Scientist: The target is a (2Fe-2S)-binding protein.

Target sequence: MTWTKVLAADALTPGGREVVKVGDRKILVLNHQGQLYAVDNSCPHMKLPMKKGKITEDGAIACPFHRSVFDLRTGEVKNWTPFPPVVGKALGMISPEKALPVFPTRVEEGSIWVDA

Starting binder: MKVLAVEFNDEYNNPAAYVLFEQKGKKKLILVAAMLDDDDNIEKLVIRVQGPYLMEDISKEVRKEALKELKKYEDEMRKKGLDKWLKAIEKYLQ

Folding the sequences together gives this model.
Amino acid sequence: MTWTKVLAADALTPGGREVVKVGDRKILVLNHQGQLYAVDNSCPHMKLPMKKGKITEDGAIACPFHRSVFDLRTGEVKNWTPFPPVVGKALGMISPEKALPVFPTRVEEGSIWVDA
Amino acid sequence: MKVLAVEFNDEYNNPAAYVLFEQKGKKKLILVAAMLDDDDNIEKLVIRVQGPYLMEDISKEVRKEALKELKKYEDEMRKKGLDKWLKAIEKYLQ
Repeated sequence: MTWTKVLAADALTPGGREVVKVGDRKILVLNHQGQLYAVDNSCPHMKLPMKKGKITEDGAIACPFHRSVFDLRTGEVKNWTPFPPVVGKALGMISPEKALPVFPTRVEEGSIWVDA
Repeated sequence: MKVLAVEFNDEYNNPAAYVLFEQKGKKKLILVAAMLDDDDNIEKLVIRVQGPYLMEDISKEVRKEALKELKKYEDEMRKKGLDKWLKAIEKYLQ
């Protein structure tokens, strides 16, 4: 894992998000209420993009497809495949929970860096 | 293949259809989503299948069968504004 410069620091204002490539990974970098977070852009459930996931006020991101909810700081599962109501519950019972990988960020010399 | 449920997602700018089915006594999901670009054009049709632990390979024939099942819900899809998916599904089935 190495630190990679990914964005200009002013490119990502509060509420903003960008998908960046670090090695072979696509990483979603986002600014929530002035704090930077970096998470894998691949949902651990079905490897679908996290890019358009809603951010909760308590600092989590929901996958757009099955709406699993992951803590932005830790990647911990807060809710697993609750959607759609019938299909999601059925699959949640047979699909093991997996955390969303999260990555350290820092701002240095006017740029955002990610350790992935 | 025995279809158990069909549900739809018309939120999140990533509209999707979900087919829960049973095959050889095991429940599996086919998720069909159309990824949209910033102008709401279909960028690609994404088909994913889930088994108990890992993404499973699903034969082209089973994918086509699932998409044909989705076409039975054509009226519901049109009511939900999923018309673009109907065209992508038809193209895939050719």

Every structure and binding outcome here is a computed prediction, not a measurement.

Does the binder edit Q50K favour binding or disfavour it?

Colleague: Neither, the prediction suggests. On the binder's fourth strand, Gln50 rests against target Met46. Lysine adds contact with target His45, but binder Asn14 loses target Phe65. The parent stays.

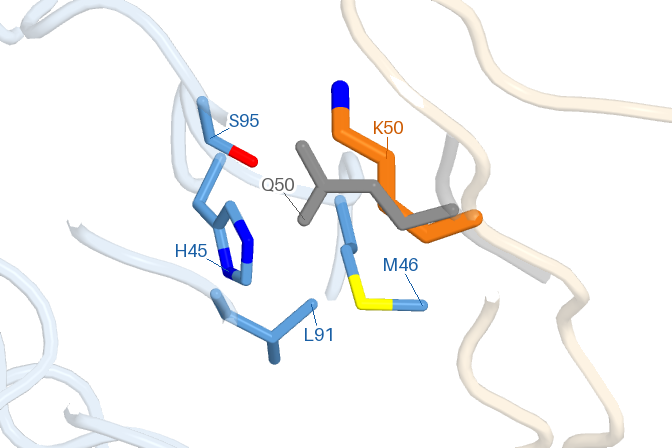
Q50K beside target His45 and Met46, with the old side chain gray, the new one orange and target residues blue. These views use one predicted model apiece and draw its polar contacts as dashes; the text goes by what most predictions agree on, which may be fewer bonds.

Scientist: Would E11S, N14E and Y18F make the candidate bind any differently from the parent?

Colleague: Yes, more weakly, by prediction. In the parent, Glu11 forms a salt bridge with target Arg67, Asn14 touches target Phe65, and Tyr18 hydrogen-bonds to that phenylalanine's backbone. The candidate has no reliable pose. Losing the charge and the tyrosine hydroxyl may hurt, but the edits cannot be separated.

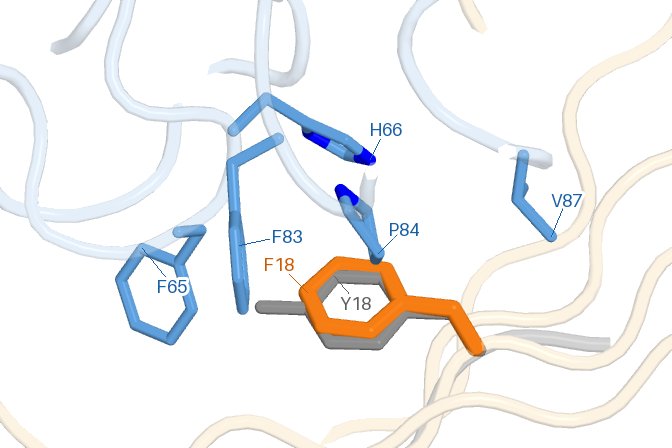
Y18F among target Phe65, His66, Phe83, Pro84 and Val87.

Scientist: Would R48W be a gain or a loss for binding?

Colleague: Neither, as modelled. Binder Arg48 lies against target Met46 and Leu48. Tryptophan keeps only Met46, which binder Leu31 stops touching, so the ring brings no evident benefit.

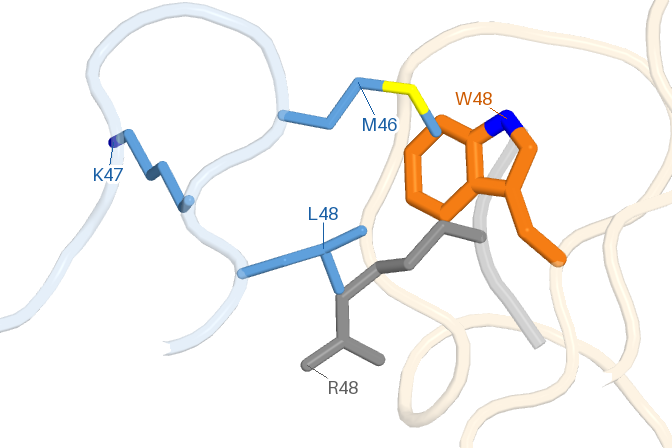
R48W beside target Met46, Lys47 and Leu48.

Scientist: If the binder carried A5M, would binding get stronger?

Colleague: No, it is predicted to weaken. Ala5, on the binder's first strand, only grazes target Val86 and Val87. A long methionine may fit poorly there, though its placement is too uncertain to tell.

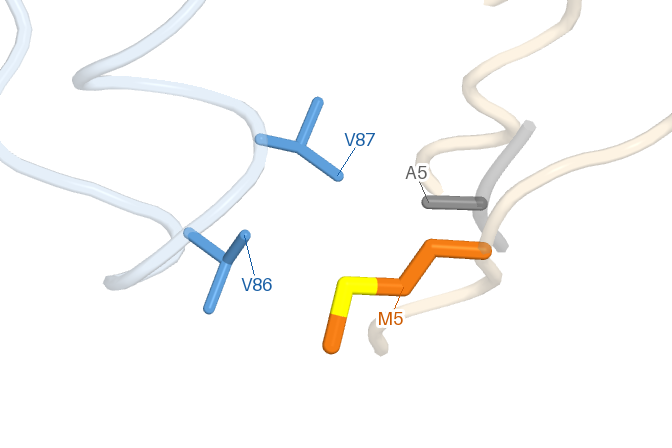
A5M near target Val86 and Val87.

Scientist: Should N9F with Y12M be avoided?

Colleague: Yes, predicted binding drops sharply. Binder Asn9 hydrogen-bonds to the target's Pro64 backbone and Arg67, while binder Tyr12 covers target Gly53, Lys54, Pro64 and Arg67. A phenylalanine side chain cannot make those bonds, and methionine lacks tyrosine's flat ring. Either could matter, and no dependable pose emerges.

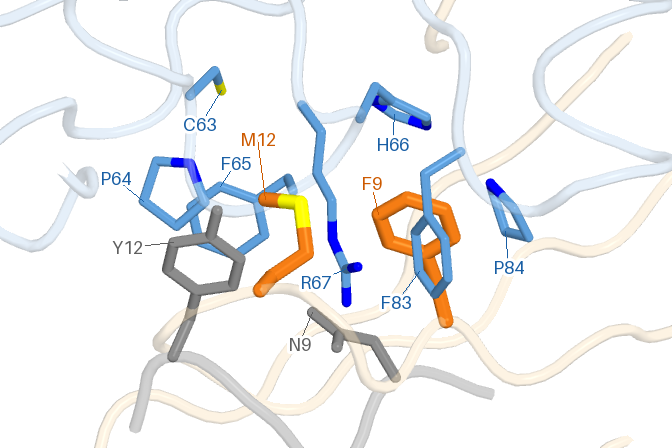
N9F and Y12M laid onto the parent's pose, near target Pro64, Arg67 and Phe83.

Scientist: Is A5I likely to strengthen binding?

Colleague: No, it is predicted to be neutral. Isoleucine meets target Val86 more fully than alanine does. Binder Asn14 gains a hydrogen bond to the target's Pro64 backbone, while binder Met35 loses target Phe65. Given the methionine result, shape may matter more than size here.

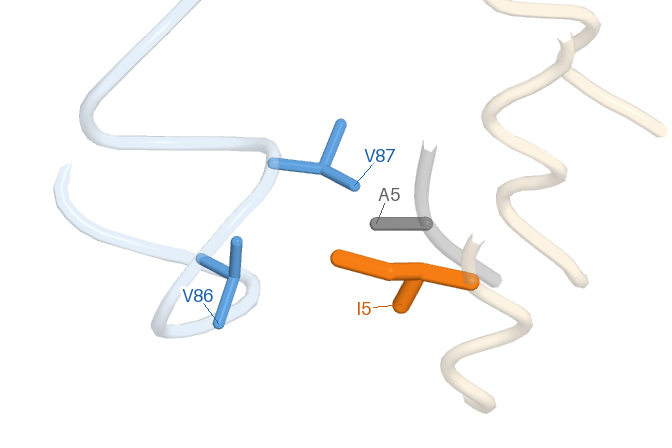
A5I near target Val86 and Val87.

Scientist: Does L31Q favour binding or disfavour it?

Colleague: It disfavours it in the prediction. Leu31, on the binder's third strand, sits against target Met46, Leu48 and Phe65. The new contacts are uncertain, but a polar amide probably suits this greasy patch poorly.

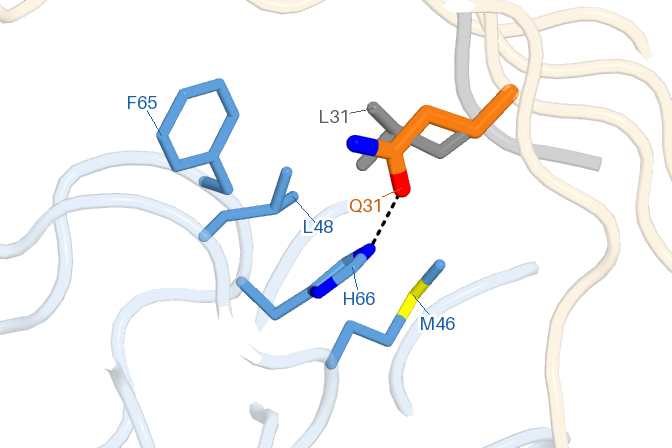
L31Q among target Met46, Leu48, Phe65 and His66.

Scientist: Would E7W with Q50E leave binding any different?

Colleague: Yes, predicted binding is stronger, and this becomes the parent. Binder Trp7 gives up glutamate's hydrogen bonds to the target's Val86 and Val87 backbone, and lies against target Pro84, Pro85 and Val87. Binder Glu50 keeps target Met46 and adds a hydrogen bond to target His66. Binder Asp40 also gains a salt bridge with target Lys52, although some packing elsewhere is lost. Neither edit can take sole credit.

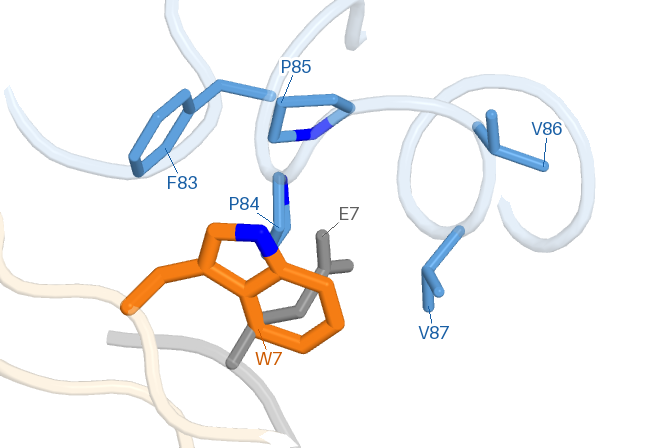
E7W beside target Pro84, Pro85, Val86 and Val87.

Scientist: Would N9Q, L36W and G51R together be a gain or a loss?

Colleague: A predicted loss. Binder Gln9 touches target Phe83 but lacks asparagine's hydrogen bonds, a plausible cost. Binder Trp36, like leucine, only brushes target Lys52, and binder Arg51 reaches target Met46. Binder Tyr12, Asn14 and Ala16 also lose contacts, so the cause remains open.

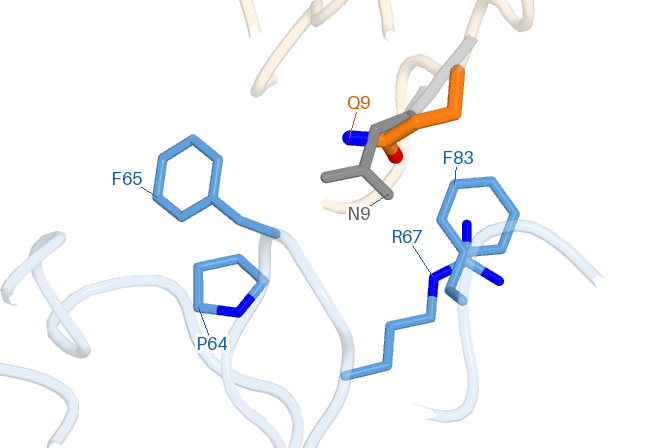
N9Q among target Pro64, Phe65, Arg67 and Phe83.

Scientist: If the binder carried W7I, would binding get stronger?

Colleague: No, it is expected to weaken. Isoleucine keeps target Pro84 but loses Pro85 and Val87, and a new salt bridge from binder Asp38 to target Lys51 does not compensate. Tryptophan's broad ring probably covers the prolines better.

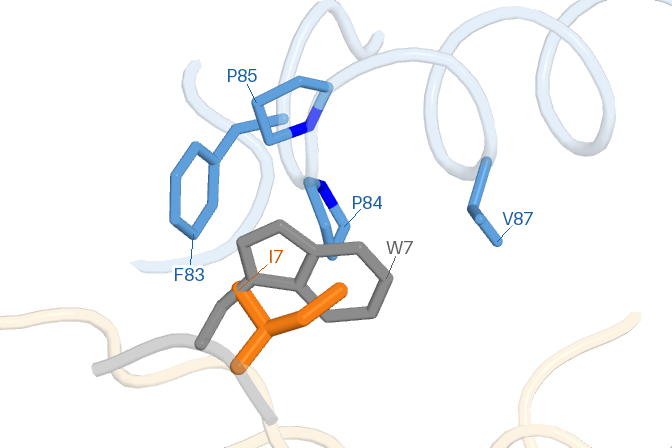
W7I beside target Phe83, Pro84, Pro85 and Val87.

Scientist: Should the combination N9S, Y18L and M35I be avoided?

Colleague: Yes, computed binding drops. Binder Ser9 still bonds to target Arg67, but not to the Pro64 backbone. Binder Leu18 loses tyrosine's hydrogen bond and packing with target Phe65, and binder Ile35 keeps target Pro49 while losing Leu48 and Phe65. These shorter side chains may lack the reach.

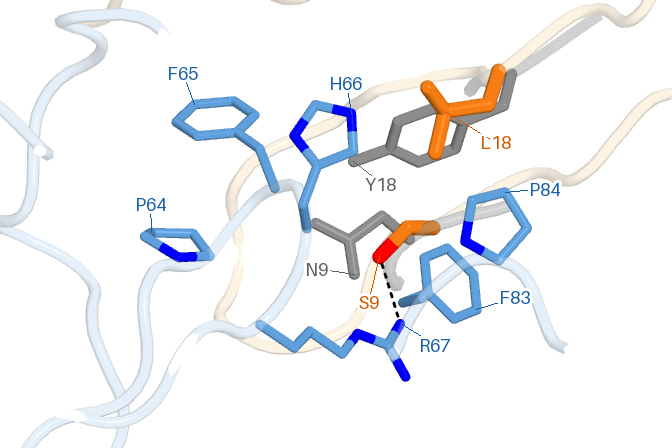
Y18L and N9S near target Pro64, Phe65, His66 and Arg67.

Scientist: Is N13D likely to strengthen binding?

Colleague: Yes, the prediction improves, and the edit is carried forward. Either residue in this binder loop only skims target Lys52, while binder Tyr18 loses target His66 and binder Met35 loses target Phe65. The contacts don't explain the gain, though aspartate might attract the lysine from a distance.

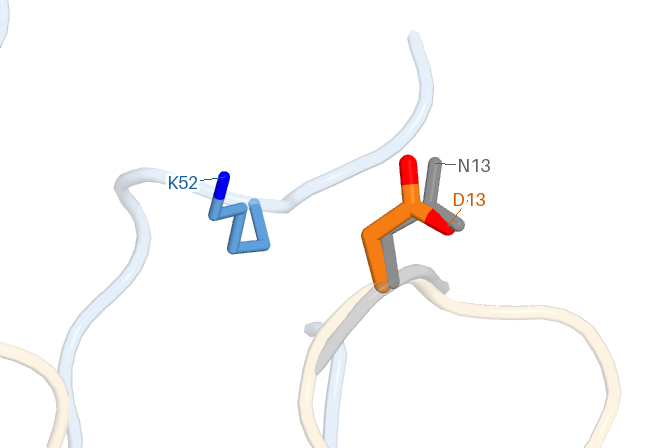
N13D near target Lys52.

Scientist: Does I47V favour binding or disfavour it?

Colleague: Neither, as modelled, so the parent stays. Neither side chain keeps a regular contact with the target. Binder Asp13 and Leu20 pick up target Lys52 and Val87 respectively, while binder Arg48 loses a hydrogen bond to the target's Met46 backbone.

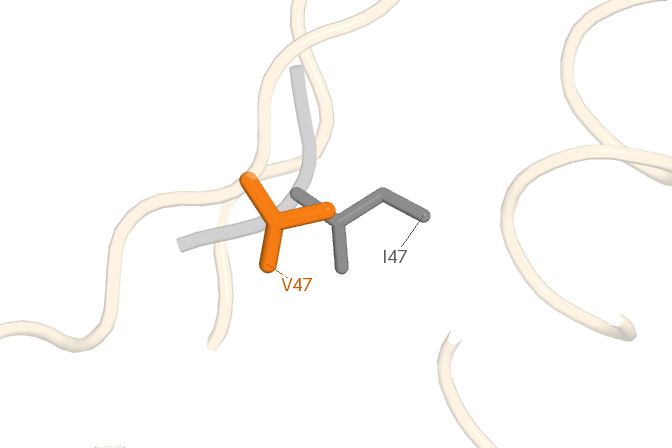
I47V, with no target residue close enough to be drawn.

Scientist: Would D13L, A16S and M35E make the candidate bind any differently?

Colleague: Yes, far more weakly, by prediction. Binder Leu13 touches target Lys52 but removes a negative charge, and binder Ser16, like alanine, meets target Phe65. Binder Glu35 loses methionine's hold on target Pro49. Elsewhere, binder Asn9 gains contacts, and binder Tyr18 shifts its packing from target Phe65 to His66. Putting polar groups beside a nonpolar patch may contribute, as may the lost aspartate.

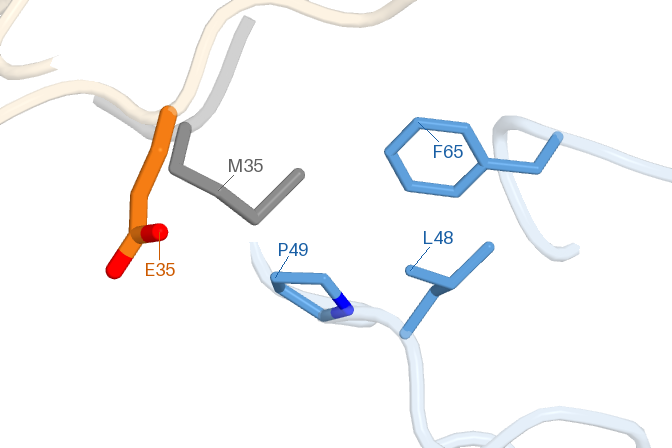
M35E near target Leu48, Pro49 and Phe65.

Scientist: Would W7I, N9M and A33I be a gain or a loss?

Colleague: A large predicted loss, with no trustworthy pose. W7I is already unfavourable alone in an earlier parent. Methionine cannot replace binder Asn9's hydrogen bonds, and isoleucine might crowd target Phe65 where binder Ala33 fits.

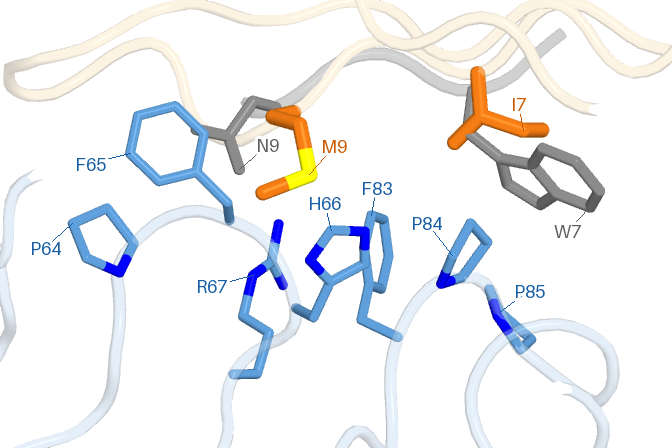
W7I and N9M laid onto the parent's pose, near target Pro64, Arg67, Pro84 and Pro85.

Scientist: If the binder carried L31I, I47V and W85F, would binding get stronger?

Colleague: Yes, much stronger in the prediction, and all three are kept. Binder Leu31 only grazes target Leu48 and His66 in this parent, whereas Ile31 settles against both and Phe65. Binder Tyr12, Tyr18 and Leu20 gain target Ala62, His66 and Val87 respectively. Binder positions 47 and 85 make no lasting target contact before or after, and I47V alone is neutral. Ile31 is the most direct explanation, but W85F, in a binder helix, could act indirectly.

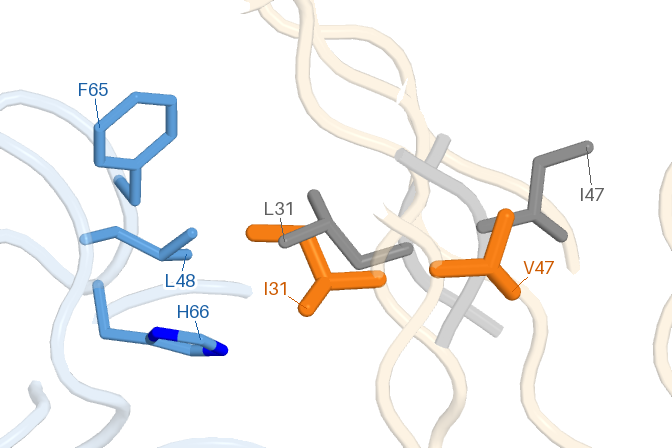
L31I and I47V, with target Leu48, Phe65 and His66.

Scientist: Which design is best overall?

Colleague: That candidate, predicted to bind far better than the start. It carries E7W, N13D, L31I, I47V, Q50E and W85F.

Final binder: MKVLAVWFNDEYDNPAAYVLFEQKGKKKLIIVAAMLDDDDNIEKLVVRVEGPYLMEDISKEVRKEALKELKKYEDEMRKKGLDKFLKAIEKYLQ

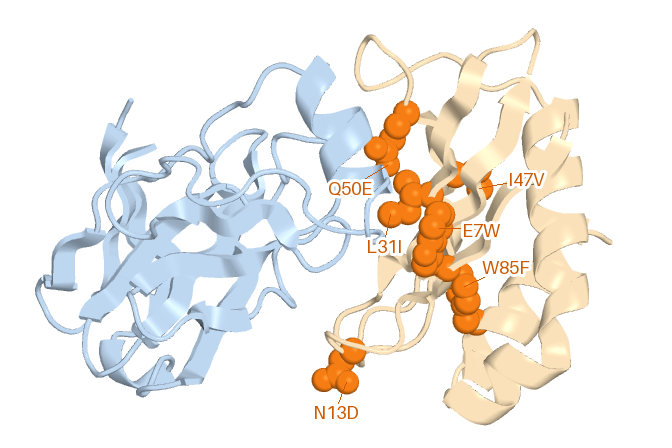
The final complex, with the target pale blue, the binder pale orange and side chains that differ from the start as orange spheres.

Scientist: What does this target want from a binder?

Colleague: The predictions favour nonpolar packing alongside well-placed polar bonds. Binder position 7 prefers tryptophan's broad ring to isoleucine over target Pro84 and Pro85. Binder Ile31, Ala33 and Met35 supply nonpolar cover for target Leu48, Pro49 and Phe65.

The favoured design also keeps binder Asn9 bonded to target Pro64 and Arg67, binder Glu11 and Tyr12 against that arginine, and binder Tyr18 bonded to the target's Phe65 backbone. Acidic side chains appear to suit binder position 13, near target Lys52, and position 50, beside target His66. Much of this rests on combined edits, so individual roles are inferred.

The predictions argue against methionine at binder position 5, glutamine at 31, and combinations that replace binder Asn9, Tyr18 or Met35.